Editing a nanobody against the nucleoid-associated protein Lbys_0026

The starting design was a 118-residue nanobody (VHH) set against the nucleoid-associated protein Lbys_0026 from Cytophagales, whose sequence here may be a single domain. All structures and outcomes below were predicted by computer, and none was tested experimentally.

Target: MFDMMNKMRDMQNKMQEAQEKLGEITAEGESGGGMVKAKVNGKKELLSVVLEPELLKPEDAKITQDLIVAAVNNALRNVEEEAKAEMAKVTDGLLPKIPGFDLDSLFKK

Starting nanobody: QVQLQESGGGLVQAGGSLRLSCAASAALDDRYYMGWYRQAPGKERAAAAAALSESLTYAADSVKGRFTISRDNAKNTVYLQMNSLKPEDTAVYYCAAVDLSTGRPEYWGQGTQVTVSS

In silico complex, binder last:
């Protein structure tokens, strides 16, 4: 009982630390060969969008909107890869080393 | 279904010029733009230039001022004029048709080698 609860508490603390560190992970995405660059963090927050000045014409509004969407979605995909790698590092020493531990059985849902 | 065919690569001395061409087998609809990517040995493929239309073009910062992309919609062809070539421009150059809304290349050419000797 107490050993399992202590290991569970350590796991929860490690997961909370990893979640807080997600905001420190950033990634960029681009579109239009670099005409739009977007930056996001691991919490999936958009941090910045940079446009080449040639895109700032009314006649290019539709293409500019499409490029922004593409750049942001590429940044989100890139940060997902980085966040998965960081979560794997944080949980690596706990999940494989807790024999018989099943997250579902401990949390009951 | 669309096929892209590059040409114009080769060996050139530093400071020299090359012009790459890429012909598409059919007209691309407005979901796509065409661009040039390059892959240096041991590096990932990266965008070098894009032609979103005949009048809206872009070159990556590393080649801006030296490379100019142009597009001839009547011939379904894009060109990459490469001037003031440097040894670090050595790469396989790929033509691509890129989905405008995803930013992802959907059609690739087979690539053409550009080698710049010092």
């Amino acid at each position: 009982m107490f050993d399992m609860m202590n290991k569970m508490r350590d796991m929860q603390n490690k997961m909370q630390e990893a979640q807080e560190k997600l905001g420190e992970i950033t990634a960029e995405g681009e579109s239009g060969g670099g005409m739009v660059k977007a930056k996001v963090n691991g919490k999936k927050e958009l941090l910045s969008v940079v446009l080449e000045p040639e895109l700032l014409k009314p006649e290019d509004a539709k293409i500019t909107q499409d490029l922004i969407v593409a750049a942001v979605n590429n940044a989100l995909r890139n940060v997902e890869e980085e966040a998965k790698a960081e979560m794997a590092k944080v949980t690596d020493g706990l999940l494989p080393k807790i024999p018989g531990f099943d997250l579902d059985s401990l949390f009951k849902k | 279904q669309v096929q892209l065919q590059e040409s114009g690569g080769g060996l050139v001395q530093a400071g020299g010029s090359l012009r790459l061409s890429c012909a598409a087998s059919a007209a691309l609809d407005d979901r796509y733009y065409m661009g040039w990517y390059r892959q240096a040995p041991g590096k990932e493929r990266a965008a070098a230039a894009a032609a979103l239309s005949e009048s809206l073009t872009y070159a990556a910062d590393s080649v801006k001022g030296r490379f100019t992309i142009s597009r001839d919609n009547a011939k379904n062809t894009v060109y990459l004029q490469m001037n003031s070539l440097k040894p670090e421009d050595t790469a396989v150059y790929y033509c691509a048709a890129v989905d405008l809304s995803t930013g992802r290349p959907e059609y690739w050419g087979q690539g053409t080698q550009v080698t710049v000797s010092s």

Numbering runs sequentially along each chain rather than by an antibody scheme. The nanobody's CDR1 residue Tyr33 hydrogen-bonded to the backbone of Gly32, in a target loop of glycines. In CDR2, Leu52, Leu56 and Tyr58 surrounded target Met35, with the leucines also reaching helical Ile63. Framework Lys64 formed a salt bridge with target Glu52. CDR3 lay along a target helix, with Leu100 against Asp66 and Leu67, the Thr102 backbone bonded to Asn74, and Arg104 beside Arg77.

1. The first round put arginine in place of Ser55 and histidine in place of Tyr58, both in CDR2, and predicted affinity was higher. Ser55 had lacked a steady partner, whereas arginine formed a salt bridge with target Asp60, despite nearby Lys57. The smaller histidine kept tyrosine's contacts with target Gly34, Met35 and Glu52 but left Gly33. The new charge pair may explain the gain, though the edits were not separated. Both were carried forward.

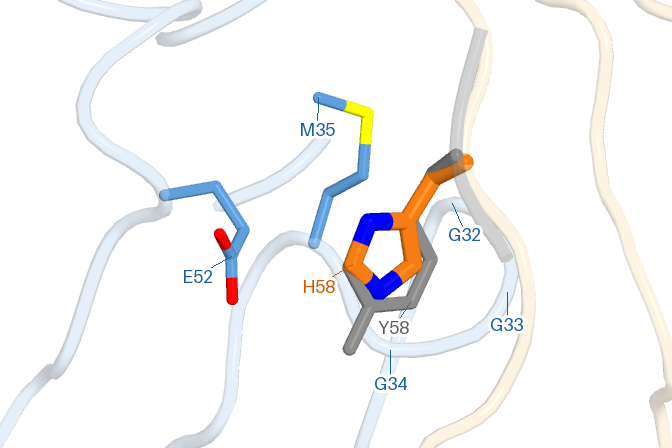
Histidine (new, orange) in place of Tyr58 (old, gray), with target Gly32 to Met35 and Glu52 in blue. Only one of the repeated predictions is pictured each time, with dashes for its possible hydrogen bonds; the description keeps to bonds found in a majority of the models.

2. Glycine in place of Leu56, with aspartate in place of Thr102, was predicted to be severely damaging. Leu56 had rested on target Met35, Glu54 and Leu55, while Thr102 only grazed Ala70 and Asn74. The variant had no reliable placement on the target. Removing a nonpolar side chain from that patch was a plausible cause, and the best design so far stood.

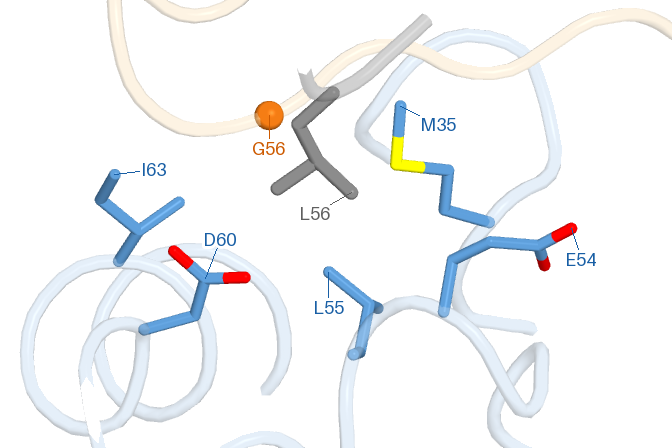
Glycine in place of Leu56, with target Met35, Glu54, Leu55, Asp60 and Ile63.

3. With phenylalanine in place of Leu56 and serine in place of Gly103, predicted affinity was lower. The ring kept leucine's partners and added target Asp60 and Ile63. Gly103 had skimmed the target helix, whereas serine touched Ser31 and bonded to the Gly32 backbone. The added contacts did not explain the decline, and both edits were dropped.

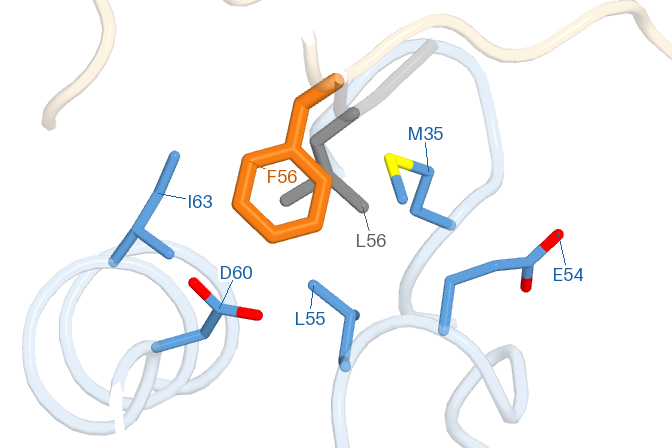
Phenylalanine in place of Leu56, with target Met35, Glu54, Leu55, Asp60 and Ile63.

4. Tryptophan in place of Tyr33 and alanine in place of Leu52 were together predicted to weaken binding. Tryptophan lay against target Gly32 and Gly33 without tyrosine's hydrogen bond. Alanine still touched Met35 but fell short of Ile63 and Leu67, and the framework's salt bridges to target Lys37 and Glu52 disappeared. Any of these losses could have mattered; neither edit was kept.

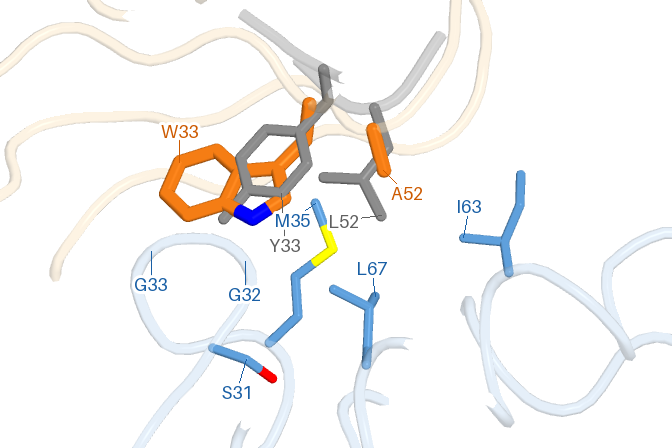
Tryptophan in place of Tyr33 and alanine in place of Leu52, with target Gly32, Gly33, Met35, Ile63 and Leu67.

5. Glutamate in place of Tyr33, with isoleucine in place of Ala59, was predicted to be deleterious. Glutamate only brushed the target's glycine loop and lost the bond to Gly32, consistent with a carboxylate being a poor substitute for a ring bearing a hydroxyl. Position 59 had no steady target contact before or after. The pair was discarded.

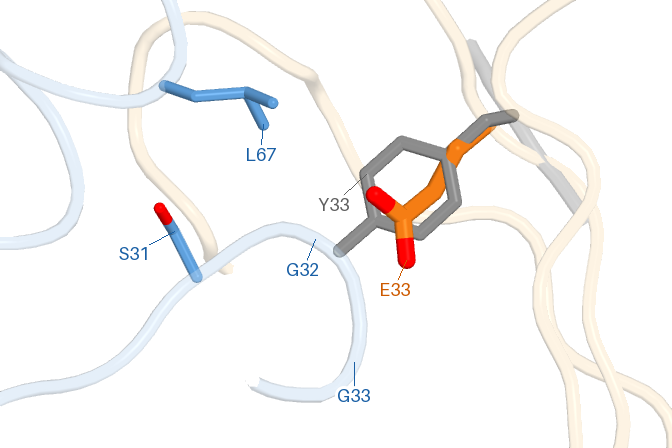
Glutamate in place of Tyr33, with target Ser31, Gly32, Gly33 and Leu67.

6. The next round placed phenylalanine in place of Tyr33 and lysine in place of Leu56. Predicted affinity was far lower, and no dependable complex emerged. Phenylalanine lacks the hydroxyl that could bond to target Gly32, while lysine brings a charge where leucine had covered Met35 and Leu55. Both edits were rejected.

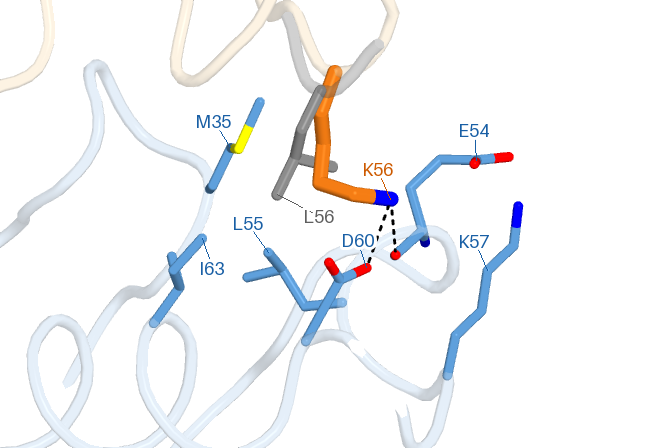
Lysine in place of Leu56, with target Met35, Glu54, Leu55, Lys57, Asp60 and Ile63.

7. In CDR3, tyrosine in place of Gly103 and glutamine in place of Arg104 were predicted to weaken binding. Glutamine removed the like-charge pairing with target Arg77 and bonded to Asn74. Tyrosine, far larger than glycine, settled on target Asp66, Leu67 and Ala70, while the nanobody's Leu100 lost Asp66 and Leu67. The ring may have displaced a useful neighbour, and the edits were set aside.

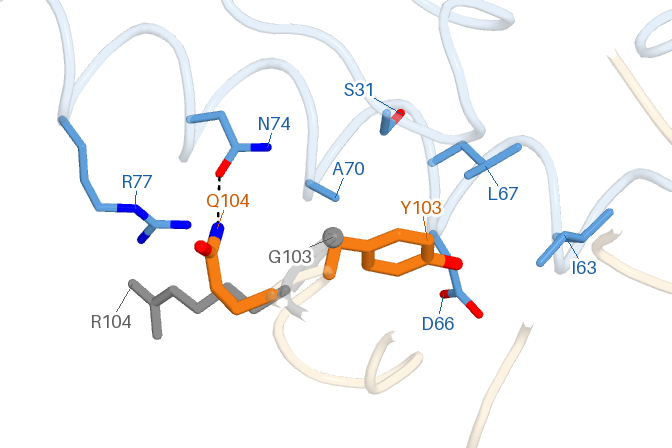
Tyrosine in place of Gly103 and glutamine in place of Arg104, with target Asp66, Leu67, Ala70, Asn74 and Arg77.

8. Isoleucine in place of Leu100, with glycine in place of Ser101, was predicted to be neutral. Isoleucine held target Ile63 and Asp66 but not Leu67, and glycine only skimmed the Asp66 that serine had lain against. A similar nonpolar residue apparently sufficed at position 100. The best design so far was unchanged.

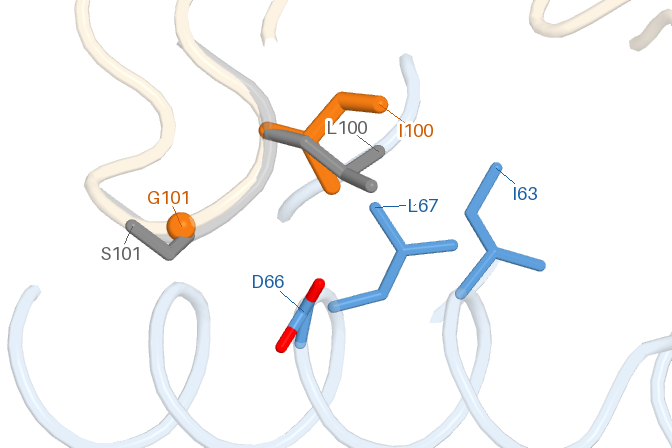
Isoleucine in place of Leu100 and glycine in place of Ser101, with target Ile63, Asp66 and Leu67.

9. Glutamate in place of Ser101, on its own, was predicted to be tolerated, without gain. It exchanged serine's contact with target Asp66 for a close approach of two negative charges. Perhaps the flexible side chain remained solvated enough to soften the repulsion. Serine was retained.

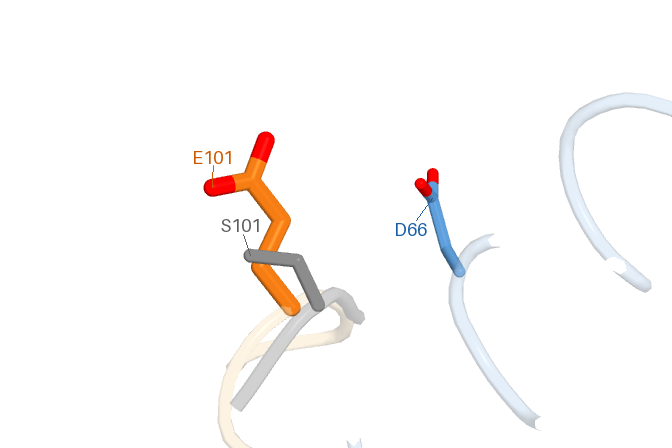
Glutamate in place of Ser101, with target Asp66.

10. Phenylalanine in place of Leu52 and arginine in place of Leu56 were predicted to be strongly deleterious. The leucines had shared target Met35, with Leu52 also meeting Ile63 and Leu67, but the variant could not be positioned with confidence. Extra bulk, added charge or both may have spoiled this nonpolar cluster, so the leucines stayed.

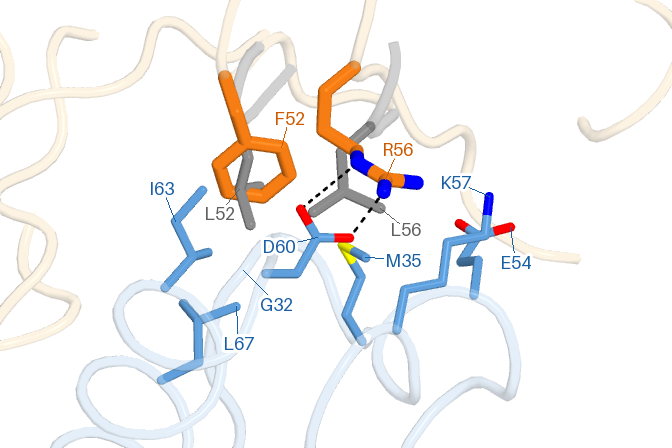
Phenylalanine in place of Leu52 and arginine in place of Leu56, with target Met35, Glu54, Asp60, Ile63 and Leu67.

11. Predicted affinity was lower with leucine in place of Arg55 and lysine in place of Leu100. Leucine gave up the salt bridge to target Asp60 and found no other partner. Lysine kept only Ile63 from the former contacts with Ile63, Asp66 and Leu67, forming no salt bridge to the aspartate. Either loss could account for the result, and neither edit went forward.

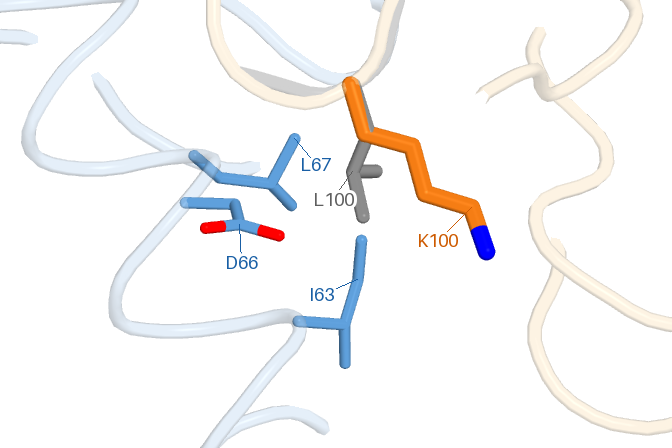
Lysine in place of Leu100, with target Ile63, Asp66 and Leu67.

12. Asparagine in place of Leu56, with tyrosine in place of His58, was predicted to weaken binding greatly. No trustworthy pose remained. Tyrosine had been compatible with a pose in the starting design, so suspicion fell on the short, polar asparagine, where leucine had covered target Met35 and Leu55. The variant was abandoned.

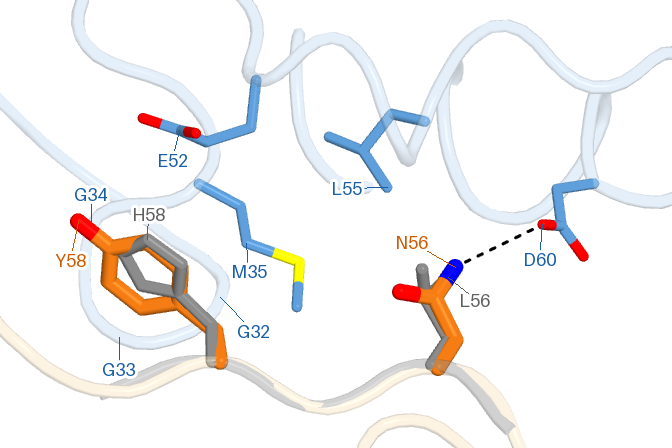
Asparagine in place of Leu56 and tyrosine in place of His58, with target Gly32 to Met35, Glu52, Leu55 and Asp60.

13. Asparagine in place of Leu56, this time with methionine in place of His58, was also predicted to be severely damaging and was dropped. Histidine had touched target Gly34, Met35 and Glu52, but the variant's placement was too uncertain for comparison. The same result with a different partner edit strengthened the inference that position 56 needed a nonpolar side chain.

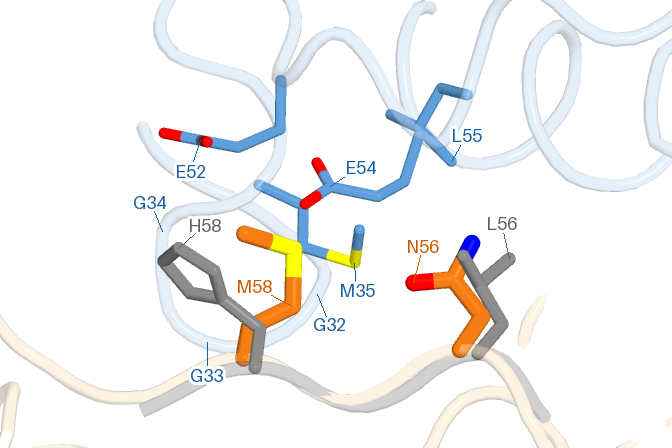
Asparagine in place of Leu56 and methionine in place of His58, laid onto the earlier design's pose, with target Gly32 to Met35, Glu52, Glu54 and Leu55.

14. Valine in place of Ser101 was predicted to be advantageous. Like serine it lay against target Asp66, but its backbone now hydrogen-bonded to the Ala70 backbone and to Asn73. The neighbouring Thr102 and Gly103 gained backbone bonds to target Arg77 and Asn74, respectively. Valine's branched side chain may have steadied CDR3 against the helix as serine, glycine and glutamate had not. This single edit gave the new best design so far.

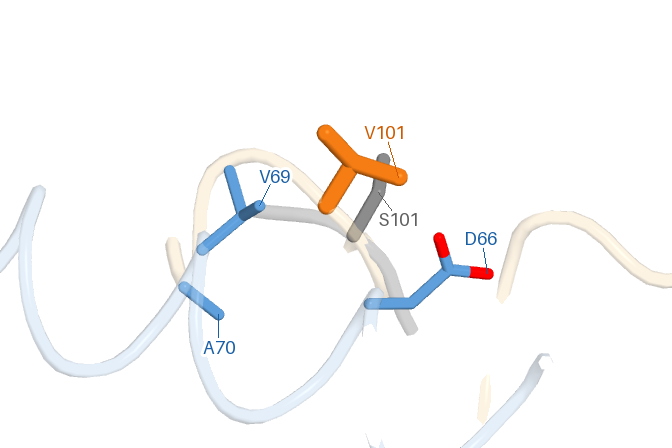
Valine in place of Ser101, with target Asp66, Val69 and Ala70.

15. With leucine in place of Tyr33 and serine in place of Leu52, predicted affinity was much lower, and the complex had no well-defined arrangement. Leucine could not supply tyrosine's side-chain bond to target Gly32, and small, polar serine seemed ill suited to Met35, Ile63 and Leu67. Both original residues were retained.

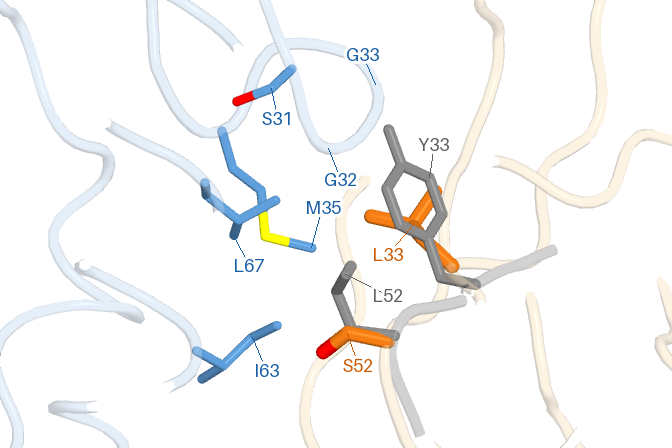
Leucine in place of Tyr33 and serine in place of Leu52, with target Gly32, Gly33, Met35, Ile63 and Leu67.

16. Phenylalanine in place of Tyr33 and glycine in place of Arg55 were predicted to be highly damaging. The ring still touched target Gly32, but its hydrogen bond was gone, and glycine forfeited the salt bridge to Asp60. Framework Asp61 also parted from target Lys37. These polar losses probably contributed, and the pair was rejected.

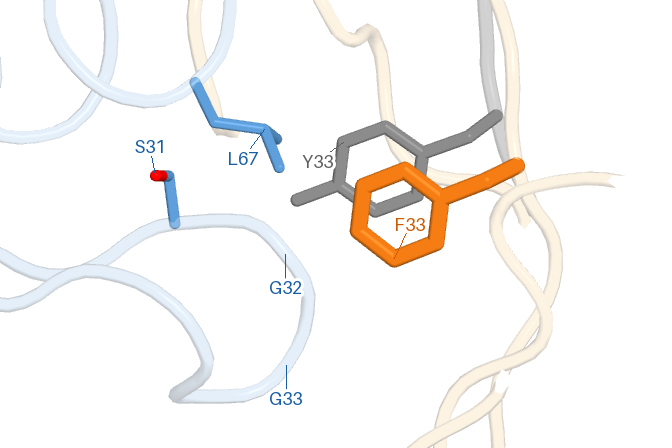
Phenylalanine in place of Tyr33, with target Ser31, Gly32, Gly33 and Leu67.

17. Leucine in place of Tyr33, with leucine in place of Thr57, was predicted to weaken binding sharply. Leu33 met target Gly32 without bonding to it, while position 57 merely traded a glancing contact with target Met35 for one with Glu54. This again suggested that packing could not replace tyrosine's hydrogen bond. Neither edit was adopted.

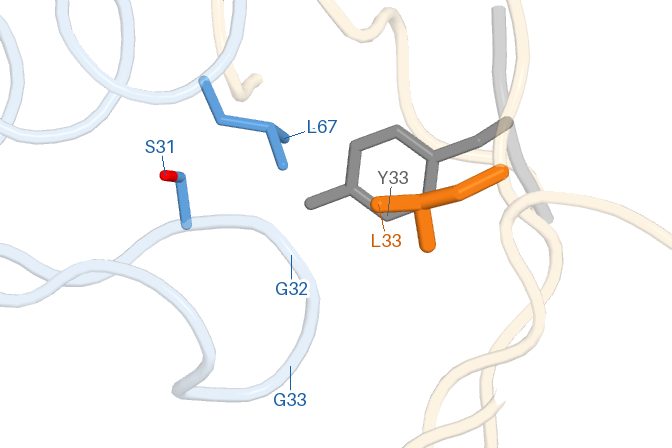
Leucine in place of Tyr33, with target Ser31, Gly32, Gly33 and Leu67.

18. Serine in place of Asp29 in CDR1, with alanine in place of Pro105 in CDR3, was predicted to be beneficial. Neither position steadily touched the target before or after, although framework Ala47 regained contact with target Gly33. The contacts did little to explain the gain; altered loop shape or charge was possible. Both edits were kept.

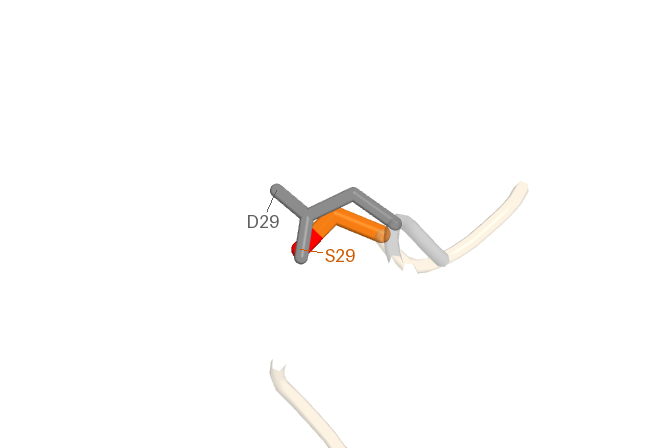
Serine in place of Asp29, with no target residue near enough to be drawn.

The round 18 design was the best overall, carrying Ser29, Arg55, His58, Val101 and Ala105. Its predicted affinity was far higher than at the start, and its modelled interface was moderately confident.

Final nanobody: QVQLQESGGGLVQAGGSLRLSCAASAALSDRYYMGWYRQAPGKERAAAAAALSERLTHAADSVKGRFTISRDNAKNTVYLQMNSLKPEDTAVYYCAAVDLVTGRAEYWGQGTQVTVSS

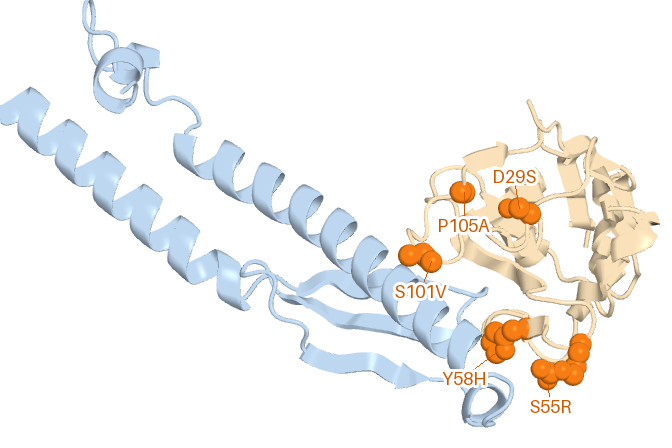
The final complex, with the target pale blue, the nanobody pale orange and the side chains that differ from the start as orange spheres.

Against this target, the predictions favored nonpolar packing around Met35, Ile63 and Leu67, supplied by the nanobody's leucines at positions 52, 56 and 100, with isoleucine tolerated at 100. Beside that patch they favored Tyr33, bonded to the target's Gly32 backbone, and Arg55, paired with target Asp60. His58 lay along target Gly34 and Met35 and bonded to Glu54, while framework Asp61 and Lys64 paired with target Lys37 and Glu52. In CDR3, they favored a compact, branched valine at 101, with the loop's backbone bonding to the target helix from Ala70 to Arg77.

The predictions argued against glycine, polar or charged residues at nanobody position 56, and against replacing Tyr33, Leu52 or Arg55 or enlarging Gly103. Those edits always came in pairs, so their individual costs remained inferences. Adding contacts or removing a like-charge pairing did not reliably raise predicted affinity; the favored designs preserved the leucine cluster and the polar bonds around it.